Biochemist: The target is a YwqK family antitoxin from Sphingomonadales, or possibly one domain of it, and the design is a 69-residue minibinder.

Target sequence: MIAAALLTLSGTALAAEPSAAVVPLSQLQKEGDLHLLNGAPFTGTVIDTYPDGARKARFQVLDGKADGAWAEWYPDGAIRFYSEWRTGKGEGQFLYFHPNGEISERVTSRADIWDGVAEGWHPDGRKAFERVYQACTALSDRRFPASGED

Starting binder: SDAEWARKFLEKKLEIYEKNPEAIGKYMSSLHYISVLYPDVIDRLRAAKSPEEFIKILKEIIEELKAEE

Predicted complex (target, then binder):
């Protein structure tokens, strides 16, 4: 799953035909959840970069709204955040990462609502927490110490 | 401006949360619309340990964005 998501983020937009539109976030106007290019809802890939040119974000938009993969990176190029969207609402996996590349949190979204078990991990990979959501309200929150903590 | 857009986006969410405190968990996914431009906002909100703290932090962020406008 995570590996497949990373392959999706590799940017096949450079493949030939037909080309998907790719524009910098700075060229888009934003109104609520709508991304507009020259006043019209944008369809394509949005990118953003850090001041030094390093990749910061890449996400897919359909008719102005997030639809597909959404990825963000730390300045050093490590993945920071990955999520899945449909018609402007979170739909699928929401994954957060530590700067060292290890997963820090995973949760599932259904129609923009966090549902089920959220799991978190320390930078060393040990479980940090389990949290149960019911309709996006945390019903429990169980924490685990980092390596060497008492 | 980006700050004005983000502020208005968050103000709309705050309205929902204040009317329905149980909604705080419901709309976490869509908050990520602002995360590219304001990544620390999401980190601050995820660190909240209670609905009360979440609302307080959200209000602080909204005021900070007003100052940037």
């Amino acid at each position: 799953m995570i590996a497949a998501a990373l392959l999706t983020l590799s940017g096949t937009a450079l493949a030939a035909e037909p080309s998907a539109a790719v524009v910098p976030l700075s060229q888009l106007q934003k109104e609520g959840d709508l991304h507009l290019l020259n006043g019209a809802p944008f369809t394509g890939t949005v990118i953003d970069t850090y001041p030094d040119g390093a990749r910061k974000a890449r996400f897919q938009v359909l008719d102005g709204k997030a639809d597909g993969a959404w990825a963000e990176w730390y300045p050093d190029g490590a993945i920071r955040f990955y999520s899945e969207w449909r018609t402007g609402k979170g739909e699928g996996q929401f994954l957060y990462f530590h700067p060292n590349g290890e997963i820090s949190e995973r949760v599932t979204s259904r129609a923009d609502i966090w549902d089920g078990v959220a799991e978190g991990w320390h930078p060393d990979g040990r479980k940090a927490f389990e949290r149960v959501y019911q309709a996006c309200t945390a019903l429990s929150d169980r924490r685990f110490p980092a390596s060497g903590e008492d | 401006s980006d700050a004005e857009w983000a502020r208005k986006f968050l103000e709309k969410k705050l309205e929902i949360y204040e009317k329905n405190p149980e909604a705080i968990g419901k709309y976490m996914s869509s908050l990520h619309y602002i995360s590219v431009l304001y990544p620390d906002v999401i980190d601050r909100l995820r660190a909240a340990k209670s609905p009360e703290e979440f609302i307080k932090i959200l209000k602080e962020i909204i005021e900070e964005l007003k100052a940037e406008e």

What is the site like?

Structural biologist: It is mostly strands and loops, with the target's aromatic Trp70, Phe81, Trp85, Phe94, Tyr96 and Trp114 among charged residues such as Lys30, Glu72, Glu105 and Asp112. The binder's second helix makes most of the contacts. Every structure and binding effect here comes from prediction, not measurement.

Biochemist: What does the first trial, Phe9Trp+Arg46Asn, do to the binder?

Structural biologist: Predicted binding is greatly reduced, and the binder's placement becomes uncertain. Its first-helix Phe9 normally rests on target Gly32, while third-helix Arg46 lies against target Tyr96 and pairs with Glu105. Asparagine cannot form that salt bridge, but either mutation could be responsible.

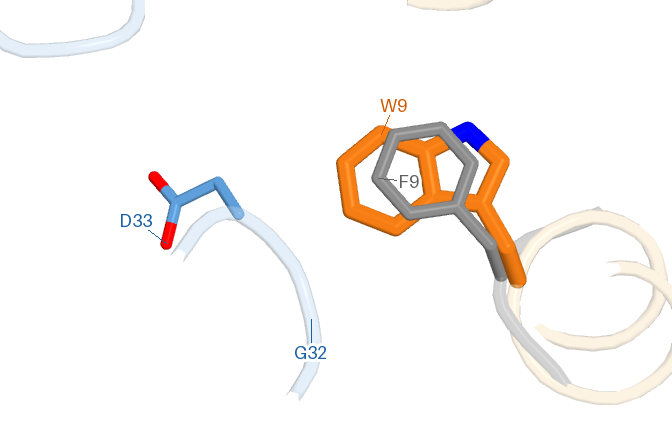
Phe9Trp near target Gly32 and Asp33, with the old side chain gray, the new one orange and target residues blue. The close-ups each come from a single predicted structure, whose polar contacts are dashed; the description keeps to bonds found in a majority of the models.

Biochemist: And Tyr33Phe+Asp43Glu+Arg46Tyr?

Structural biologist: It scores far below the start, with no reliable pose. Phenylalanine lacks the hydroxyl with which binder Tyr33 can hydrogen-bond to the target's Ala66 backbone, and position 46 again loses its charge. Binder Asp43 only grazes target Arg80 to begin with.

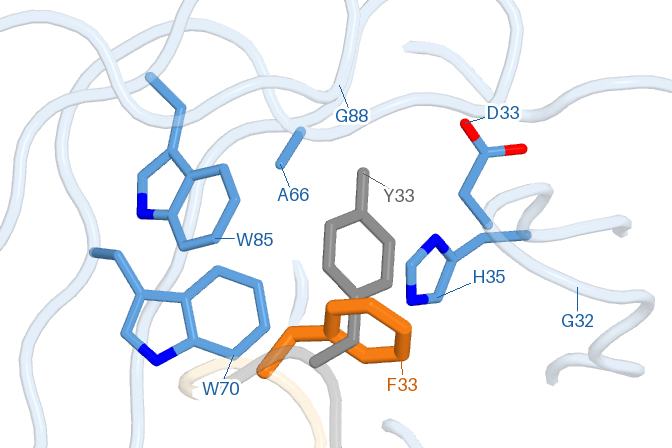
Tyr33Phe overlaid on the earlier pose, near target Ala66 and Trp85.

Biochemist: What about Glu22Lys+Lys26Gln+Tyr33His?

Structural biologist: Predicted binding is improved, making this the current lead. The binder's smaller His33 keeps target Asp33, Trp85 and Gly88, and its hydrogen bond moves from the Ala66 backbone to Gly88's. In the binder's loop, Gln26 still meets target Ile113 and Cys136, and position 22 stays peripheral. Binder Ser30 loses its bonds to target Asp112, so the contacts don't clearly explain the gain.

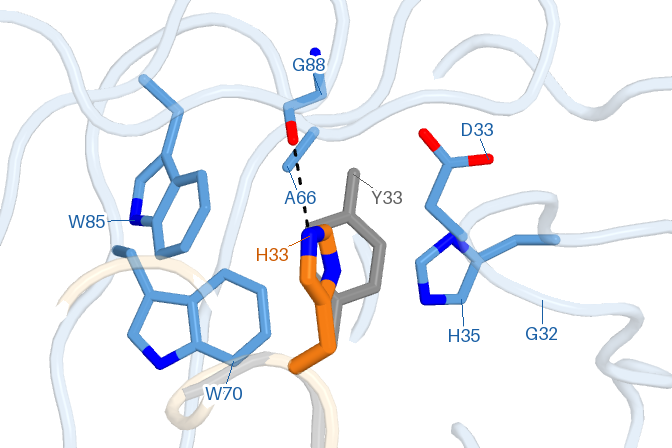
Tyr33His among target Asp33, Ala66, Trp85 and Gly88.

Biochemist: How does Gly25Leu+Val36Met fare?

Structural biologist: The modelled interaction gets much weaker. Binder Val36 sits against target Leu25, Ala57, Phe59 and Trp70. Methionine keeps these but loses target Asp48 and Lys56, perhaps because it is too long. The binder's new loop leucine reaches target Cys136, while its Ser29 loses a hydrogen bond to Trp114.

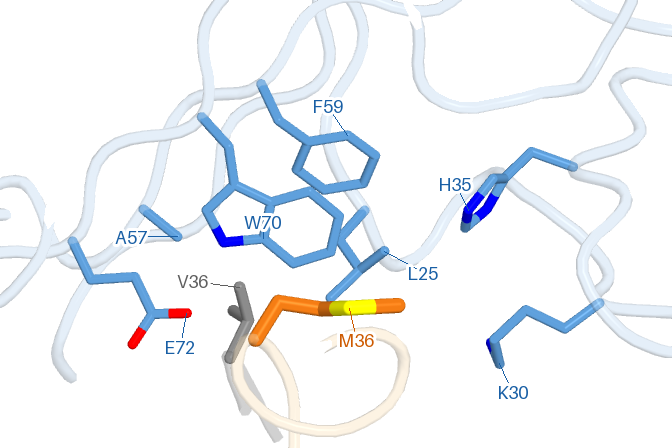
Val36Met beside target Leu25, Phe59 and Trp70.

Biochemist: And Gly25His+Ser29Pro+Val36Ala?

Structural biologist: This scores above the current lead and replaces it. Where glycine hardly touched the target, binder His25 lies against Tyr133 and makes a backbone hydrogen bond with Trp114. Binder Pro29 trades serine's hydrogen bonds for packing against target Phe94, Ser109, Asp112 and Trp114, and Ser30 regains Asp112. Binder Ala36 gives up valine's packing but makes a backbone bond to target Glu72. The helix may seat better, though the credit can't be divided.

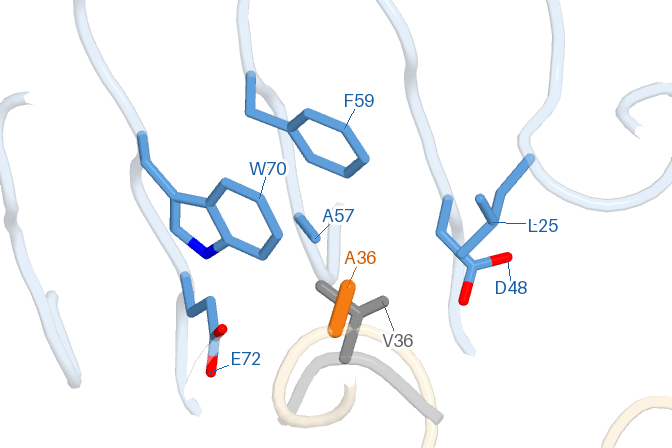
Val36Ala near target Phe59, Trp70 and Glu72.

Biochemist: What happens with His32Asn+Ser35Arg+Arg46Pro?

Structural biologist: Predicted binding drops sharply, leaving no trustworthy pose. Binder His32 normally nestles among target Phe81, Trp85, Phe94 and Tyr96, hydrogen-bonding to the last, and asparagine has no ring to offer them. Arginine is much bulkier than the serine that bonds to target Glu72, and proline could disrupt the third helix.

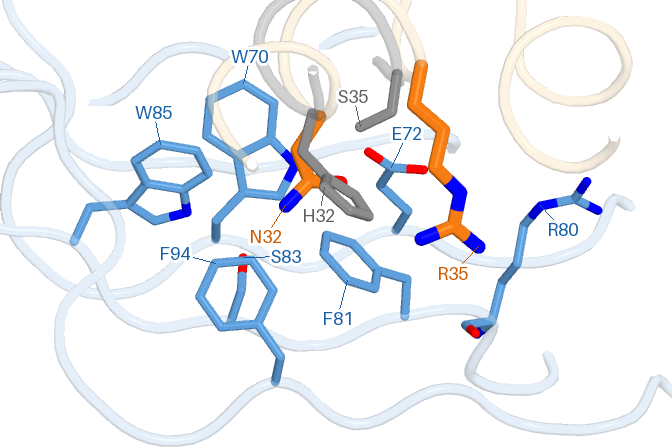
His32Asn+Ser35Arg overlaid on the earlier pose, near target Glu72, Phe81 and Trp85.

Biochemist: His33Tyr+Asp43Phe+Arg46Met?

Structural biologist: It falls far below the current lead. Binder Tyr33 recovers target His35 and Ala66, but the third helix loses its salt bridges, from Asp43 to target Arg80 and from Arg46 to Glu105. The replacements still touch target Arg80 and Tyr96, suggesting that packing doesn't substitute for charge here.

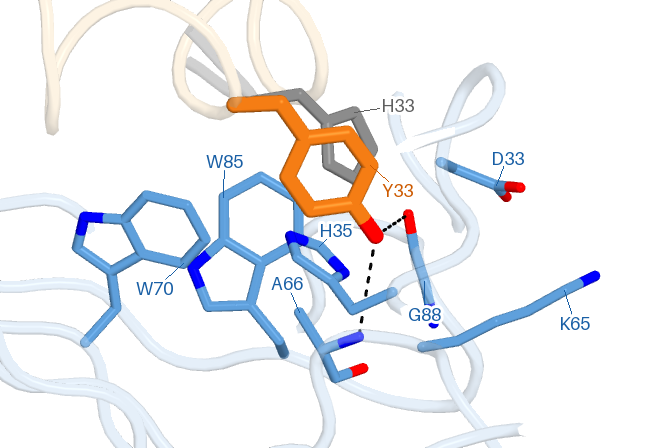
His33Tyr among target His35, Ala66 and Trp85.

Biochemist: What about His33Met+Ala36Gln+Leu37Phe?

Structural biologist: The modelled interaction gets weaker. Binder Met33 gains target Trp70 but loses the Gly88 hydrogen bond, and Phe37 keeps leucine's partners, target Leu25 and Lys30. Binder Gln36 leaves target Glu72 and reaches Lys30 and His35. That may disturb the first helix, since binder Asp2 loses its salt bridge to Lys30 and Phe9 leaves target Gly32.

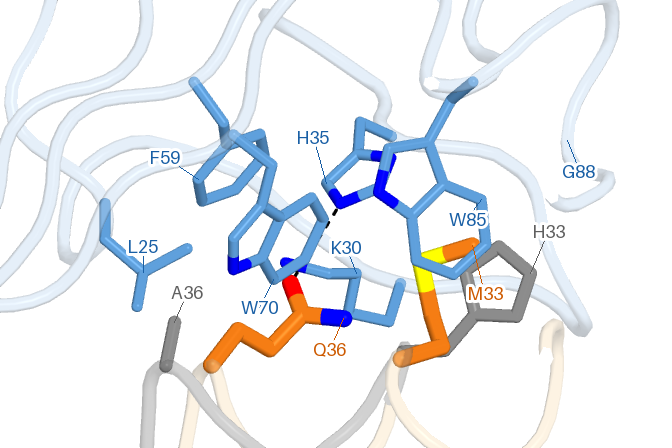
Ala36Gln+His33Met near target Lys30, Trp70 and Trp85.

Biochemist: And Trp5Tyr+His25Gly+Gln26Lys?

Structural biologist: Predicted binding is much reduced, and the pose is doubtful. Binder Trp5 ordinarily lies on target Lys30 and hydrogen-bonds to the Gly32 backbone, which tyrosine may not reproduce. Glycine also removes the ring facing target Tyr133, and lysine replaces a glutamine touching Cys136.

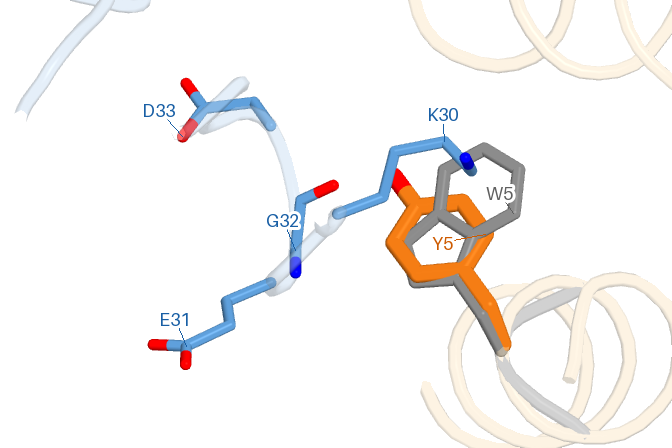
Trp5Tyr overlaid on the earlier pose, near target Lys30 and Gly32.

Biochemist: How about His25Tyr+Arg46Met?

Structural biologist: That scores below the current lead. Binder Tyr25 touches target Tyr133 and Cys136 but loses the Trp114 hydrogen bond. Binder Met46 keeps target Tyr96 without the Glu105 salt bridge. Either missing polar contact could account for it.

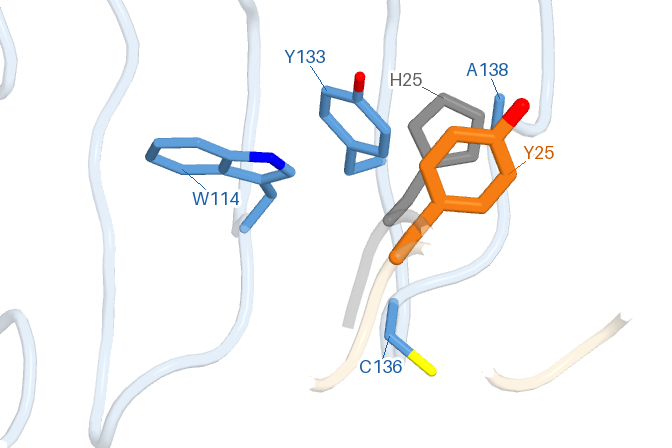
His25Tyr beside target Trp114, Tyr133 and Cys136.

Biochemist: Trp5Tyr+Met28Phe+Ser35Ala?

Structural biologist: The modelled interaction weakens greatly, with no dependable placement. Besides replacing the binder's tryptophan, this puts a rigid ring where flexible Met28 meets target Trp114, and removes the hydroxyl that bonds to target Glu72.

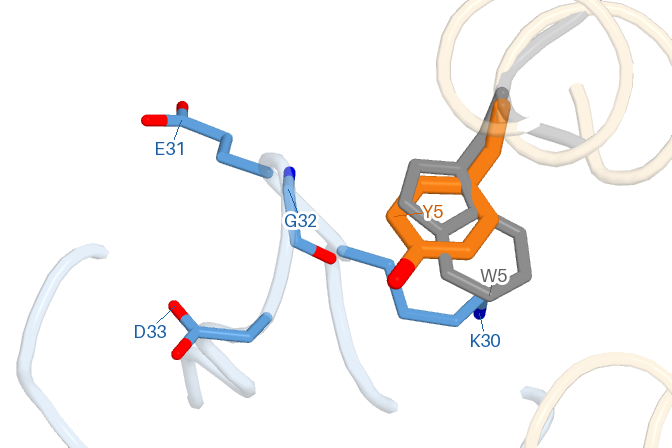
Trp5Tyr overlaid on the earlier pose, beside target Lys30, Glu31 and Gly32.

Biochemist: What does Pro29Arg+Ser30Ala+Asp40Phe do?

Structural biologist: It scores far lower, and the pose is unresolved. Arginine may not fit where compact Pro29 sits between target Phe94 and Trp114, and alanine cannot make Ser30's side-chain bond to target Asp112. Binder Asp40 has only a glancing contact with target Arg80 to lose.

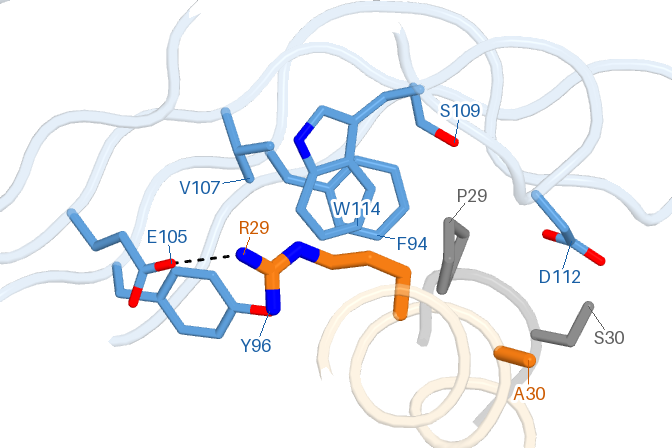
Pro29Arg+Ser30Ala near target Phe94, Asp112 and Trp114.

Biochemist: And Asp2Lys+Ala36Glu+Leu37Arg?

Structural biologist: Predicted binding falls steeply. Binder Glu36 takes over the salt bridge to target Lys30 and loses Glu72, while Lys2 finds no lasting partner. Binder Arg37 only brushes target Leu25 and Lys30, where leucine packed, and Met28 leaves target Trp114. Placing positive charges near Lys30 probably doesn't help.

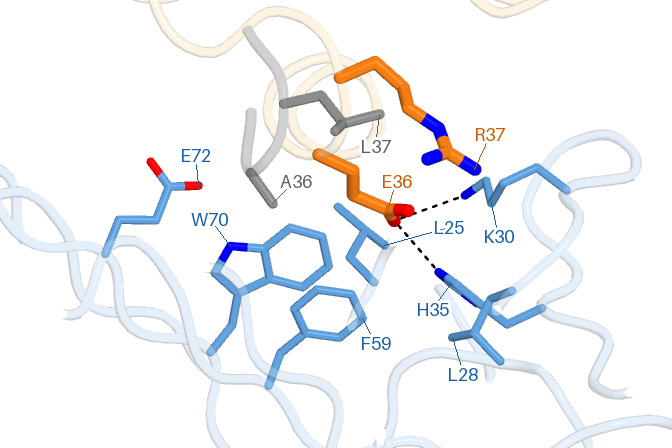
Ala36Glu+Leu37Arg near target Leu25, Lys30 and His35.

Biochemist: Asp2Ile+Lys22Arg+Ala36Trp?

Structural biologist: The modelled interaction is far weaker, and its geometry uncertain. Isoleucine cannot pair with target Lys30, and tryptophan probably crowds the spot where alanine approaches target Glu72. Binder Lys22 has no steady contact to lose.

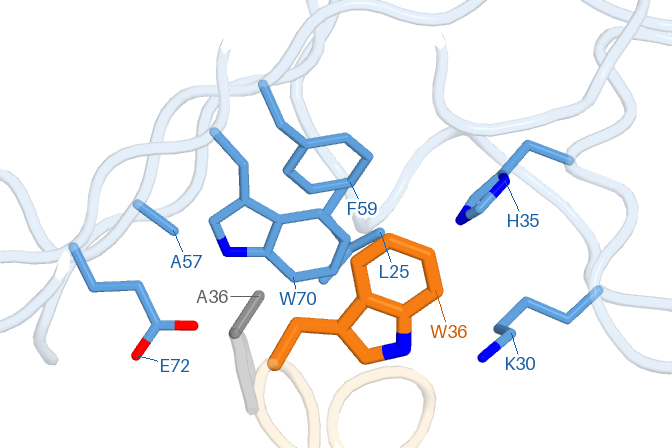
Ala36Trp among target Phe59, Trp70 and Glu72.

Biochemist: What about Phe9Met+Leu37Met+Arg46Tyr?

Structural biologist: It scores far below the current lead, without a convincing pose. The methionines keep hydrophobic character but change the shapes facing target Gly32, Leu25 and Lys30. Tyrosine removes the charge facing target Glu105, a recurring suspect.

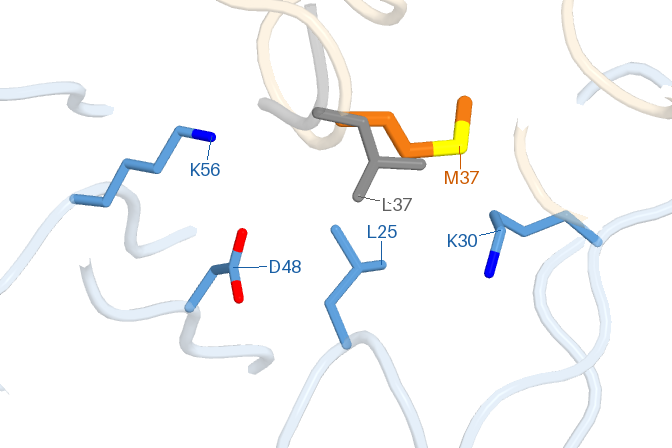
Leu37Met overlaid on the earlier pose, near target Leu25 and Lys30.

Biochemist: And His25Asn+Asp40Asn?

Structural biologist: Predicted binding is essentially unchanged, so the current lead stays. Binder Asn25 loses the backbone bond to target Trp114 but rests against it and Tyr133, so histidine seems dispensable. Binder position 40 still just skims target Arg80.

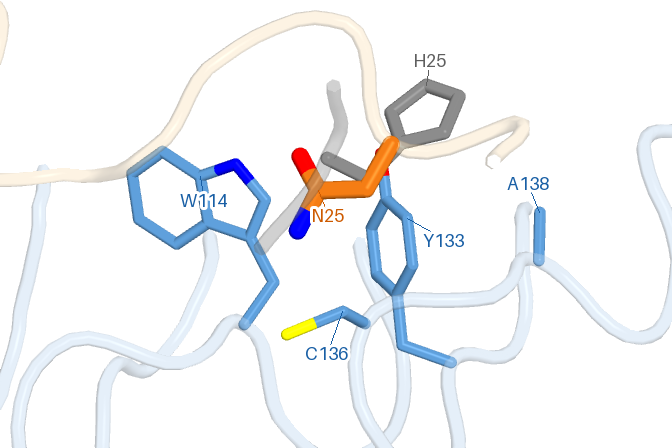
His25Asn beside target Trp114 and Tyr133.

Biochemist: Trp5Tyr+Gln26Arg+Asp40Lys?

Structural biologist: Predicted binding is heavily reduced, with no credible pose. Trp5Tyr is again involved, though never alone. Arginine also replaces the glutamine on target Cys136, and binder Lys40 might repel target Arg80.

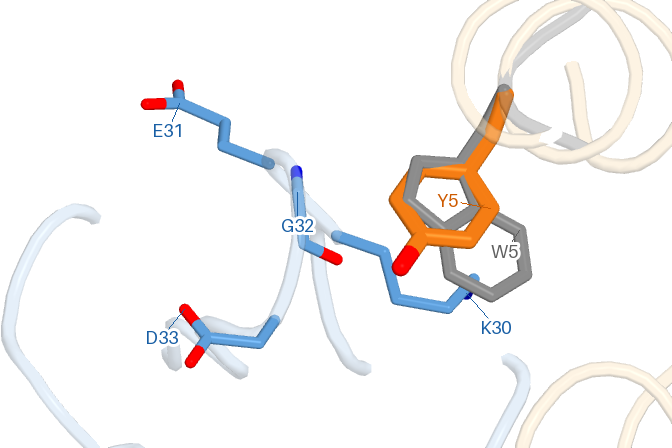
Trp5Tyr overlaid on the earlier pose, near target Gly32 and Asp33.

Biochemist: How does Trp5Ser+His25Tyr+His32Leu fare?

Structural biologist: It scores far lower, and the placement is unclear. Serine offers little surface to target Lys30, and leucine cannot copy His32's hydrogen bond to target Tyr96. His25Tyr has also appeared in a lower-scoring design, so the blame is hard to assign.

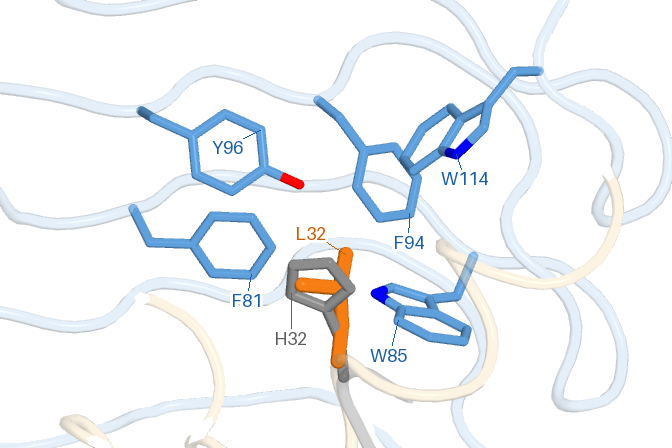
His32Leu overlaid on the earlier pose, among target Phe81, Trp85, Phe94 and Tyr96.

Biochemist: And Gln26Lys+His33Leu?

Structural biologist: The modelled interaction gets stronger, making this the current lead. Binder Leu33 gives up the Gly88 hydrogen bond and packs against target Asp33, Trp70 and Trp85; a compact hydrophobe plausibly suits those tryptophans. Binder position 26 shifts from target Cys136 to Ile113, and His32 gains target Trp114. Neither mutation is tested alone.

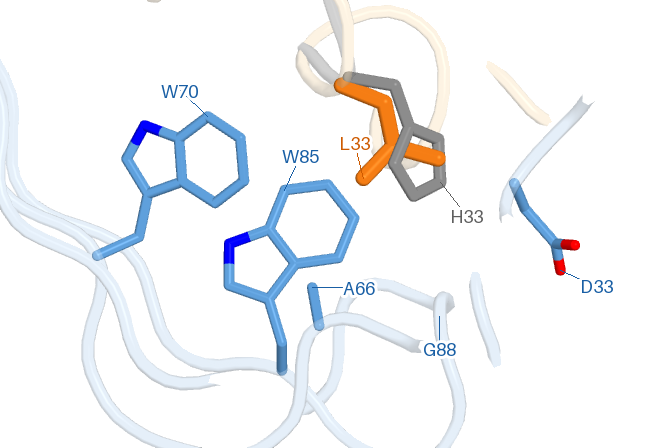
His33Leu beside target Asp33, Trp70 and Trp85.

Biochemist: Which design is best overall?

Structural biologist: That one, which scores far above the start and has a confidently predicted interface. It carries Glu22Lys+Gly25His+Ser29Pro+Tyr33Leu+Val36Ala, with Lys26 restored.

Final binder: SDAEWARKFLEKKLEIYEKNPKAIHKYMPSLHLISALYPDVIDRLRAAKSPEEFIKILKEIIEELKAEE

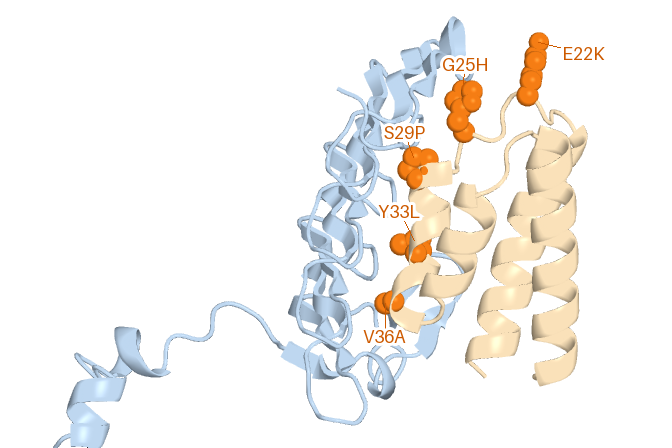
The final complex, with the target pale blue, the binder pale orange and side chains that differ from the start as orange spheres.

Biochemist: So what does this target want from a binder?

Structural biologist: Bearing in mind that the mutations come in groups, the predictions favor a second helix fitted closely to the target's aromatics. That means Met28 and compact Pro29 against target Trp114, His32 bonded to Tyr96, Leu33 against Trp70 and Trp85, a small residue at 36, and Leu37 on target Leu25. The binder's Ser30 and Ser35 supply hydrogen bonds to target Asp112 and Glu72, and either histidine or asparagine appears to suit its loop position 25.

On the flanks, they favor binder Asp2 and Trp5 at target Lys30, Phe9 in the first helix, and the salt bridges from binder Asp43 to target Arg80 and from Arg46 to Glu105. They argue against anything larger than valine at binder position 36, and against replacing Trp5, His32 or Arg46: every design that does so has reduced predicted binding.